Interviewer: What chemical problem does this site on bacterial acylphosphatase pose?

Designer: A binder must satisfy the amides and backbone of an exposed loop, cover scattered hydrophobic side chains, and accommodate both acids and arginines nearby. The structures and outcomes here all come from prediction, with no binding measured.

Interviewer: The target sequence is: MARARFVVQGRVQGVGFRWFVLREARRLGLVGVARNLADGTVEVLAEGRDEAVAELARALSRGPSMAQVERVDKSDLPREVNLPNSFETD

The starting antibody Fv, numbered sequentially along each chain, is: VH: DVQLVESGGGLVQPGGSRKLSCSASGFTFSDNEMHWVRQAPEKGLEWVAYIQAGGGDAYYADTVKGRFTISRDDPKNTLFLQMTSLRSEDTAMYYCVRLPVETPNGATDFWGQGTTLTVSS VL: DIVMTQATSSVPVTPGESVSISCRSSKSNEYLSLYQPLYWFLQRPGQSPQLLIYRAKNRASGVPDRFSGSGSGTAFTLTISRLEAEDVGVYYCMQNINRQVTFGAGTKLELK

Computed backbone of the complex, before any changes:
Amino acid sequence: MARARFVVQGRVQGVGFRWFVLREARRLGLVGVARNLADGTVEVLAEGRDEAVAELARALSRGPSMAQVERVDKSDLPREVNLPNSFETD
Amino acid sequence: DVQLVESGGGLVQPGGSRKLSCSASGFTFSDNEMHWVRQAPEKGLEWVAYIQAGGGDAYYADTVKGRFTISRDDPKNTLFLQMTSLRSEDTAMYYCVRLPVETPNGATDFWGQGTTLTVSS
Amino acid sequence: DIVMTQATSSVPVTPGESVSISCRSSKSNEYLSLYQPLYWFLQRPGQSPQLLIYRAKNRASGVPDRFSGSGSGTAFTLTISRLEAEDVGVYYCMQNINRQVTFGAGTKLELK
């Protein structure tokens, strides 16, 4: 099991990014949340199989067709963070 | 026209075994995590188990760990609960459930009508 | 392990009044300050449960606006304004986090 936090920078809000992430994460069997941050980035919290989290990271780097992804920062998600039992947007 | 139809309940002696089934229709079963929730007579709701979409991992309430196994047959749109070492405390109505999943258009849940298991001598 | 506490098991009610039902969680979700995986269900007599409120304060589709949810962290409230006779039944709160699902014990609303 891997637990990761991603912060996606670029033209990523208002372009269907969170819905794109939700569809990909659910297809991969991941749980977590995607949300817009006030600084214009998208935050993605995810938990699941190591290979599924790695595939999500690759999908975040591509993004949906209307997005321009400039950078994806990955960090560990602390154990005390409570995640939903599904993948949701906030 | 979502339907969840449970079957397989009935009377079982303590220590016995039983397999519950749930037939699903009206939604893409294979994309959805599925749950069993039970309700003892005149008592509240108790979550039993869930299984992730695509035959993923299964998770159990402590009260049933090691005795119950949740499984799914996605080509047949069917959810199962294999129960062993049954106790009188397992007497309940068993619901097949898709608990609320959030979409851009809100959240929905689906519940079957339940199947009754009675564990008694 | 999460415990969901509904301290009141039964509330006698009269149509037209406002009623509040409380639910407390043994664990907080405040790391995700905008996300509260707290749900309210109604089970009417002889029926399966149905969703009323998701994410603590959002009404499910088709739920009348007399139902509202509030709260965060460990303390949550369901409020029914202008209660109708059809609102009787058992109300459950639930959290769906950390590979566990936990229901409260329920609060029954019944006509006086």

What happens with VL L34I and V101P?

Designer: The leucine grazes target D90, and the valine grazes target N85. Predicted affinity is far lower, and no reliable pose emerges. Branching near the backbone or a rigid proline may distort the binding loops.

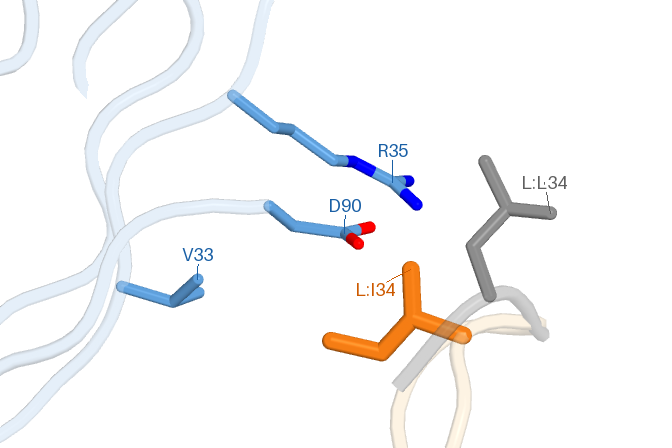
VL L34I near target V33, R35 and D90, with the old side chain gray, the new one orange and target residues blue. In every panel, a dashed line is a polar contact in that particular model; only those that persist from model to model count as bonds in the text.

Interviewer: What about VL Y31L with R99T?

Designer: The tyrosine rests against target V81. The arginine meets target V31, forms a salt bridge with E47 and makes a backbone hydrogen bond to N85. This variant is predicted to bind far worse. Its placement is uncertain, but threonine cannot replace the positive charge.

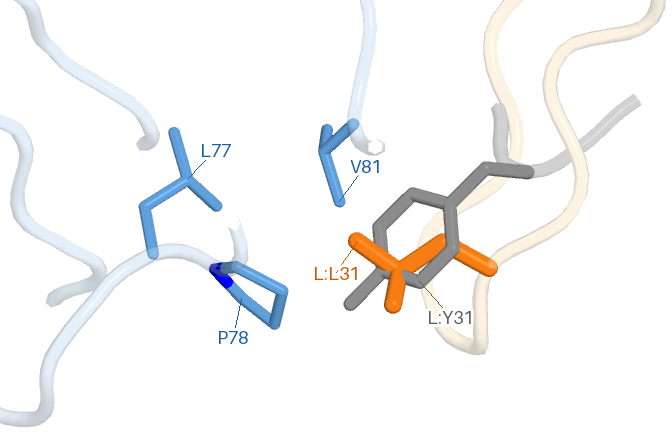
VL Y31L beside target L77, P78 and V81.

Interviewer: And VL Y31H with R99M?

Designer: The same contacts are at stake, and predicted affinity is again much lower, with no dependable pose. Methionine is long but neutral, so length alone may not suffice.

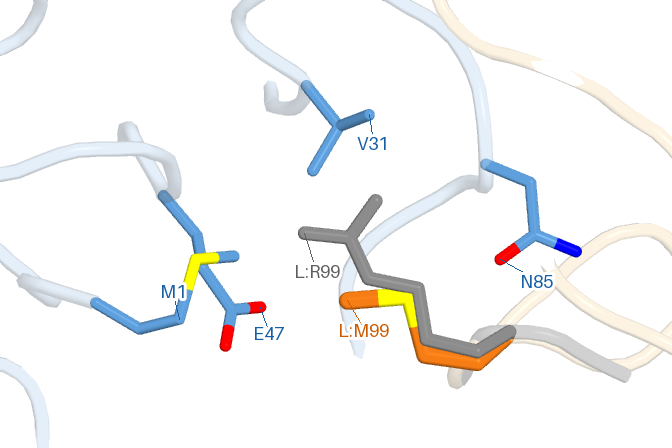
VL R99M with target V31, E47 and N85.

Interviewer: How about VH P104L with VL L32T, N96D and I97V?

Designer: In order, the original residues touch target W19, L45, N85, and both N82 and L83. The combination is expected to reduce affinity. Without a trustworthy structure, I can only suspect lost hydrophobic contact or disturbed hydrogen bonding to target N85.

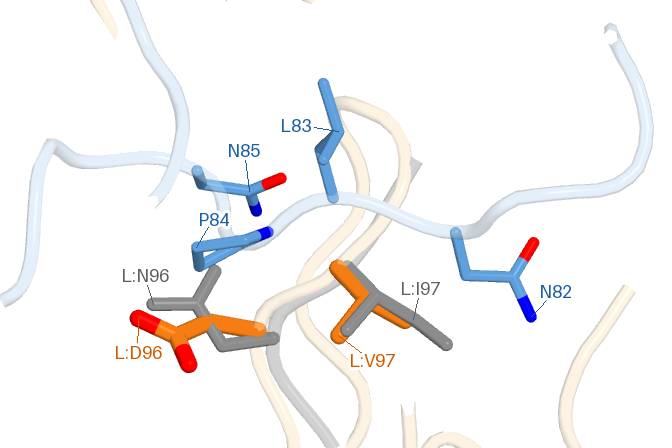
VL I97V and N96D along target N82 through N85.

Interviewer: What do VH E33V and V101T do alongside VL S28H and R99N?

Designer: VH E33 brushes target N85 and S86, and VH V101 brushes target R26. The VL S28 backbone bonds to target N82, while VL R99 pairs with target E47. Predicted affinity is lower. The geometry is unresolved, though the missing charge is again a candidate.

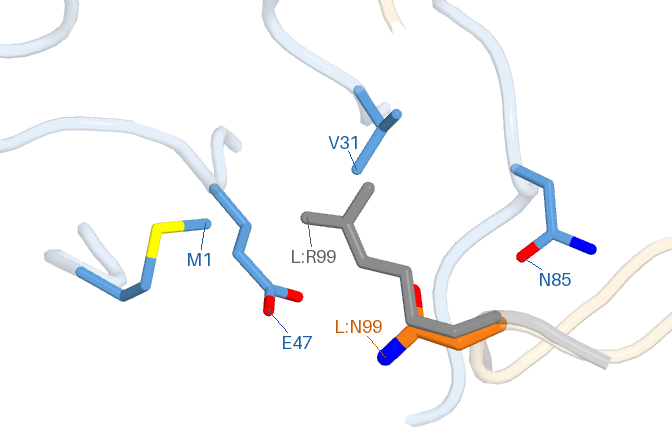
VL R99N near target V31, E47 and N85.

Interviewer: And VL Y31E, S33R, L34N and R99Y?

Designer: The serine has no steady partner, while the others' contacts include target V81, D90 and E47, respectively. The variant is predicted to bind worse and has no convincing pose. An arginine added elsewhere apparently does not compensate for what is removed.

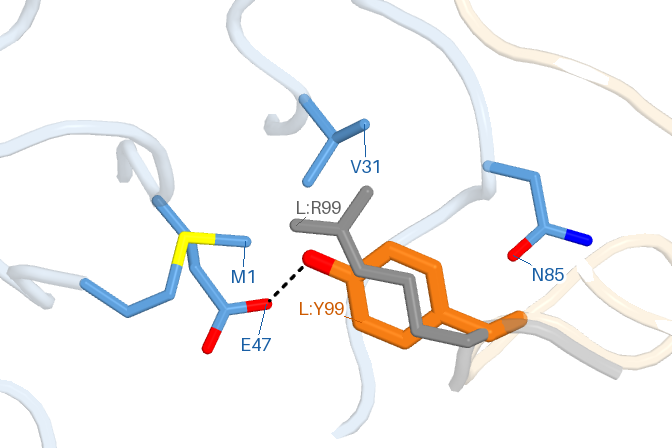
VL R99Y near target V31, E47 and N85.

Interviewer: What about VL E30G with Q36L?

Designer: Neither original residue touches the target consistently. The pair is expected to enhance affinity and becomes the baseline. The glycine makes no steady contact, the leucine just reaches target N82, and VH E102 gains a hydrogen bond to target T89. With so little direct contact, the benefit may come from how the loop settles.

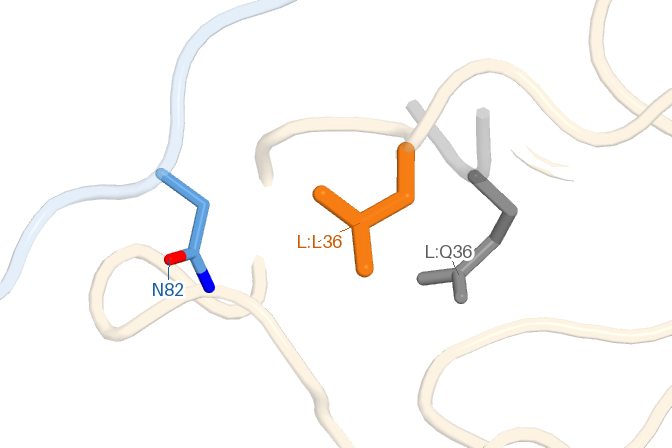
VL Q36L beside target N82.

Interviewer: From there, how does VH Y50H fare with VL G30N, L34G and I97M?

Designer: VH Y50 lies against target N85, and VL G30 has no stable contact. VL L34 covers target V33 and R35, and VL I97 covers target N82 through P84. Predicted affinity is lower, so the baseline stays. Histidine keeps its contact and asparagine finds none, but the new glycine only grazes target D90 and methionine loses target L83. The bond to target T89 also goes. These losses probably outweigh added packing on target S86 and R26.

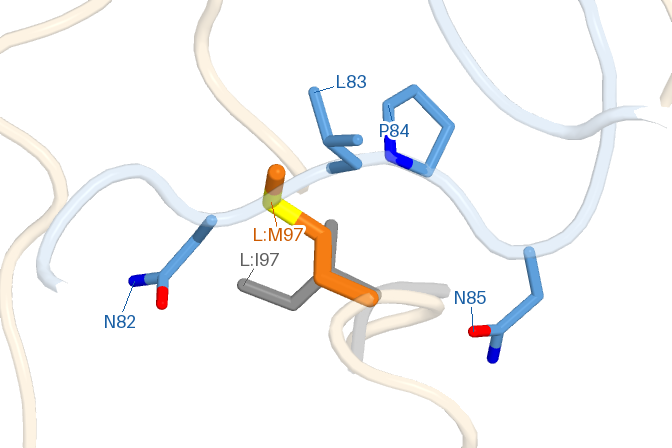
VL I97M along target N82 through N85.

Interviewer: What follows from VL S33L and P37G?

Designer: The serine's backbone bonds to target R35, and the proline sits against target P84. This variant is predicted to bind better, and both substitutions carry forward. The leucine lightly touches target R35, L45, V81 and N82, while the glycine has no steady partner. VL Y31 shifts from target V81 to N82, VL L34 joins it there, and VL Y35 gains a hydrogen bond to target D90. Freeing the backbone plausibly lets the loop refit.

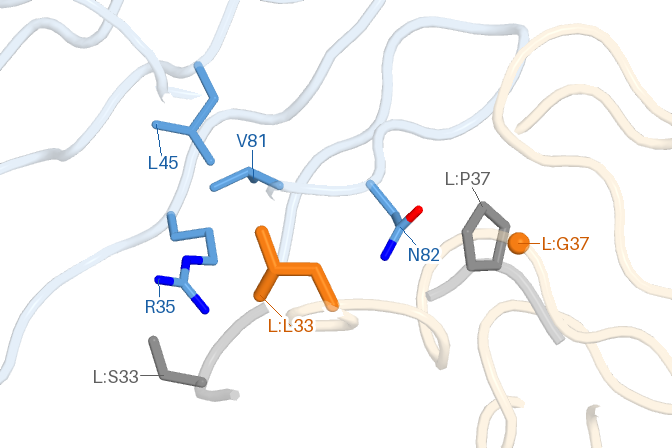
VL S33L and P37G near target R35, L45, V81 and N82, with the old binder laid onto the new pose.

Interviewer: And VH N32H and V101A with VL Y31L and I97L?

Designer: VH N32 has no steady contact, and VH V101 skims target R26. Both VL residues meet target N82, and the isoleucine also meets target L83. Predicted affinity is higher, making this the baseline. Histidine stays unengaged, alanine skims target R26 and E88, VL L31 skims target E80 and N82, and VL L97 keeps both partners. VL N96 loses its backbone bond with target N85, so the contacts don't explain the gain.

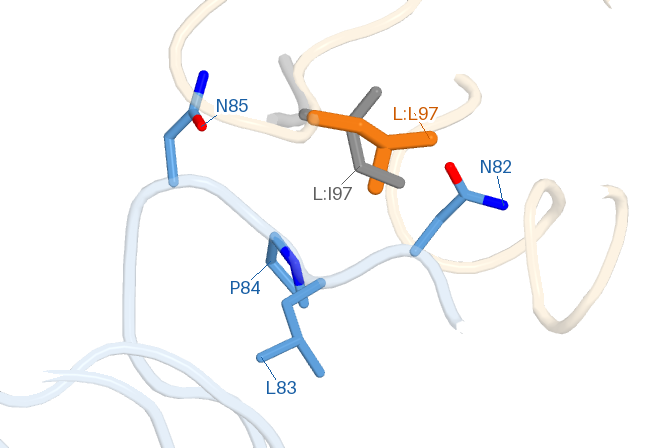
VL I97L along target N82 through N85.

Interviewer: What about VL L31H with L97F?

Designer: The first leucine has that light contact with target E80 and N82, and the second rests on target N82 and L83. The pair is expected to reduce affinity sharply. Phenylalanine adds target P84 and the VL N96 backbone bond returns, but histidine disengages. VL G30 loses its bond to target N82, and VL L32 its hold on target E80 and V81. The rings may displace that loop.

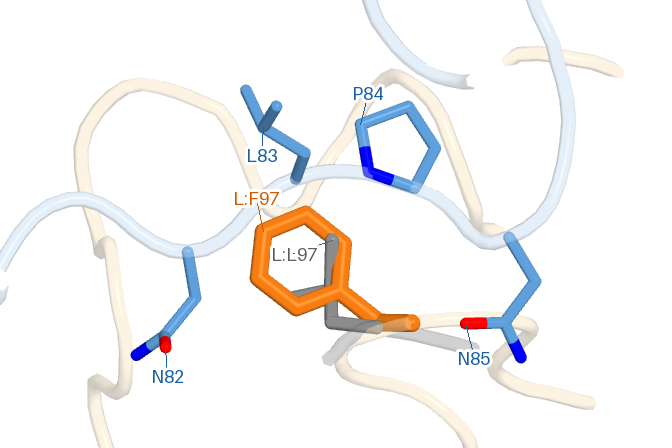
VL L97F along target N82 through N85.

Interviewer: How does VH E33T with VL R99V compare?

Designer: The glutamate only brushes target N85 and S86, whereas the arginine still bonds to target E47 and N85. Predicted affinity is far lower, with no reliable pose. Losing the salt bridge is the likeliest cause.

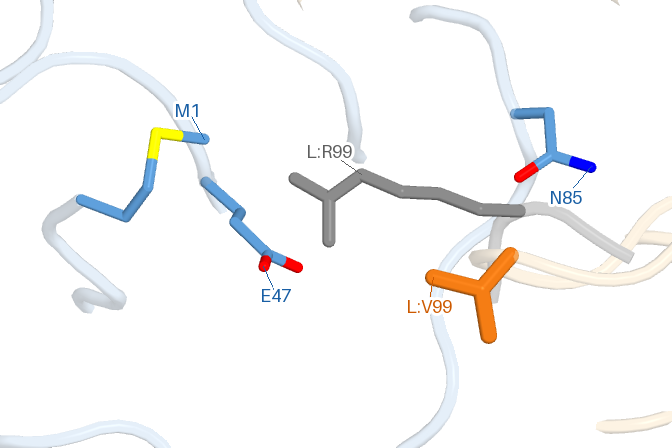
VL R99V near target M1, E47 and N85.

Interviewer: And VH T103N with VL K27H, N98S and R99V?

Designer: Besides the arginine's contacts, the threonine grazes target W19, the lysine bonds to target N82, and the asparagine bonds to target N82, L83 and N85. The variant is predicted to bind much worse. Its pose is uncertain, but shortening the asparagine may compound the lost charge.

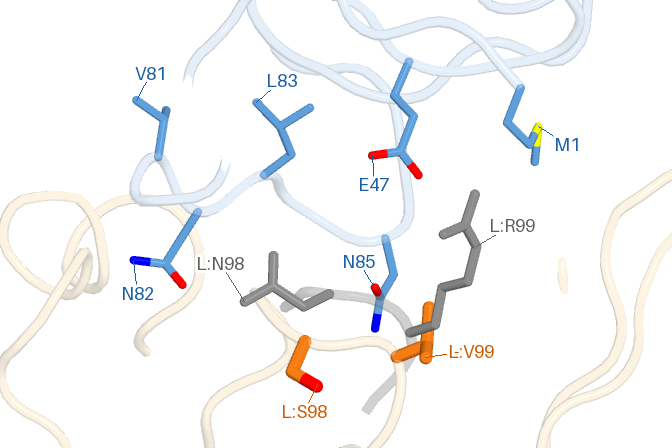
VL N98S and R99V near target E47, N82, L83 and N85, with the variant laid onto the baseline pose.

Interviewer: What about VL L31K, L32M, L33V and R99Y?

Designer: The three leucines together contact target R35 and E80 through N82, and the arginine pairs with target E47. Predicted affinity drops steeply, and no clear pose remains. Both loop fit and charge pairing may suffer.

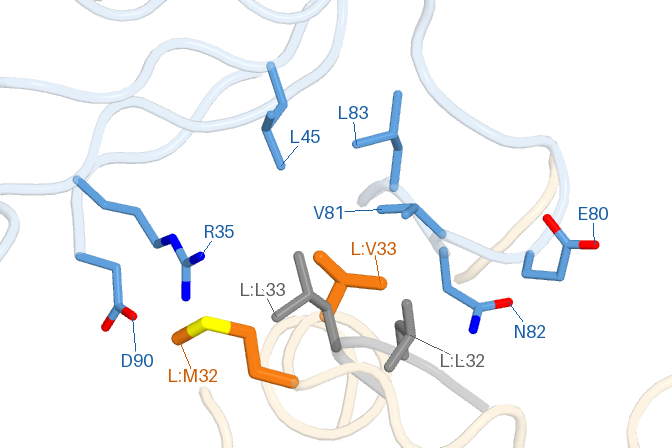
VL L32M and L33V near target R35, E80, V81 and N82, with the variant laid onto the baseline pose.

Interviewer: And VH T103V with VL G30H?

Designer: The threonine grazes target W19, and the glycine's backbone bonds to target N82. Predicted affinity is essentially unchanged, so the baseline stands. Valine makes no steady contact. Histidine keeps the bond and adds contact with target R79 and E80, which suggests that extra contact need not help.

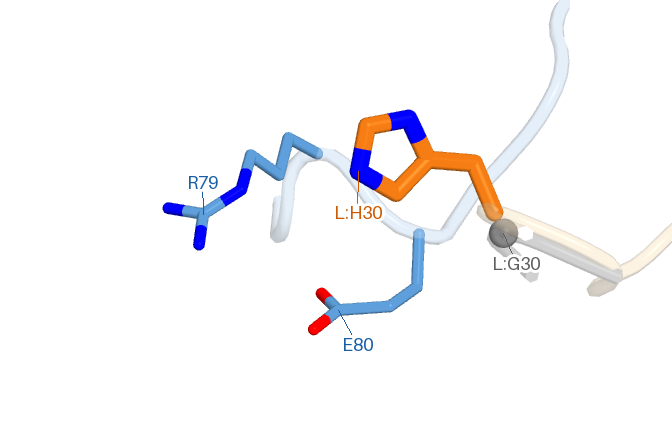
VL G30H beside target R79 and E80.

Interviewer: Which design is best overall?

Designer: The one carrying VH N32H and V101A with VL E30G, Y31L, S33L, Q36L, P37G and I97L. It is predicted to bind far better than the start, with moderate confidence in its interface.

Its sequence is: VH: DVQLVESGGGLVQPGGSRKLSCSASGFTFSDHEMHWVRQAPEKGLEWVAYIQAGGGDAYYADTVKGRFTISRDDPKNTLFLQMTSLRSEDTAMYYCVRLPAETPNGATDFWGQGTTLTVSS VL: DIVMTQATSSVPVTPGESVSISCRSSKSNGLLLLYLGLYWFLQRPGQSPQLLIYRAKNRASGVPDRFSGSGSGTAFTLTISRLEAEDVGVYYCMQNLNRQVTFGAGTKLELK

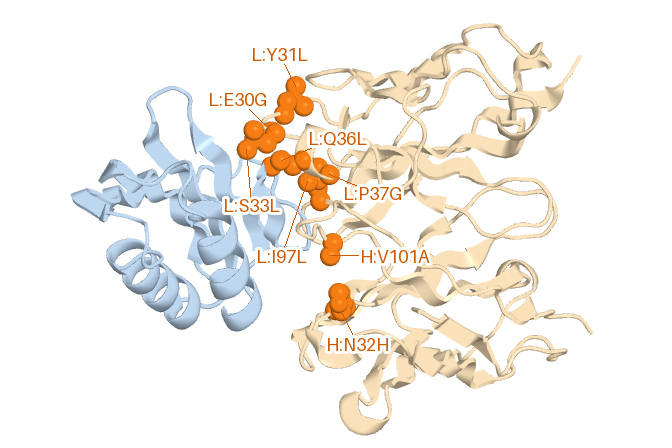
The final complex, with the target pale blue, the binder pale orange and substituted side chains as orange spheres.

Interviewer: What does this target want from a binder?

Designer: The predictions favor hydrogen bonds from asparagines at VL 96 and 98 to the target's N82 through N85 loop, with leucine at VL 97 packed alongside. They favor arginine at VL 99 opposite target E47. Every variant replacing it has lower predicted affinity, although none changes it alone.

The favored design also has a leucine-rich loop between glycines at VL 30 and 37, covering target V33, R35, V81 and P84. VL Y35 and R55 supply polar partners for target D90, while VH E102 and P104 cover target W19.

The changes to avoid are a neutral residue at VL 99, rings at VL 31 and 97 together, and probably replacing the leucines at VL 32 and 34. Because the substitutions come in groups, each positional preference remains an inference.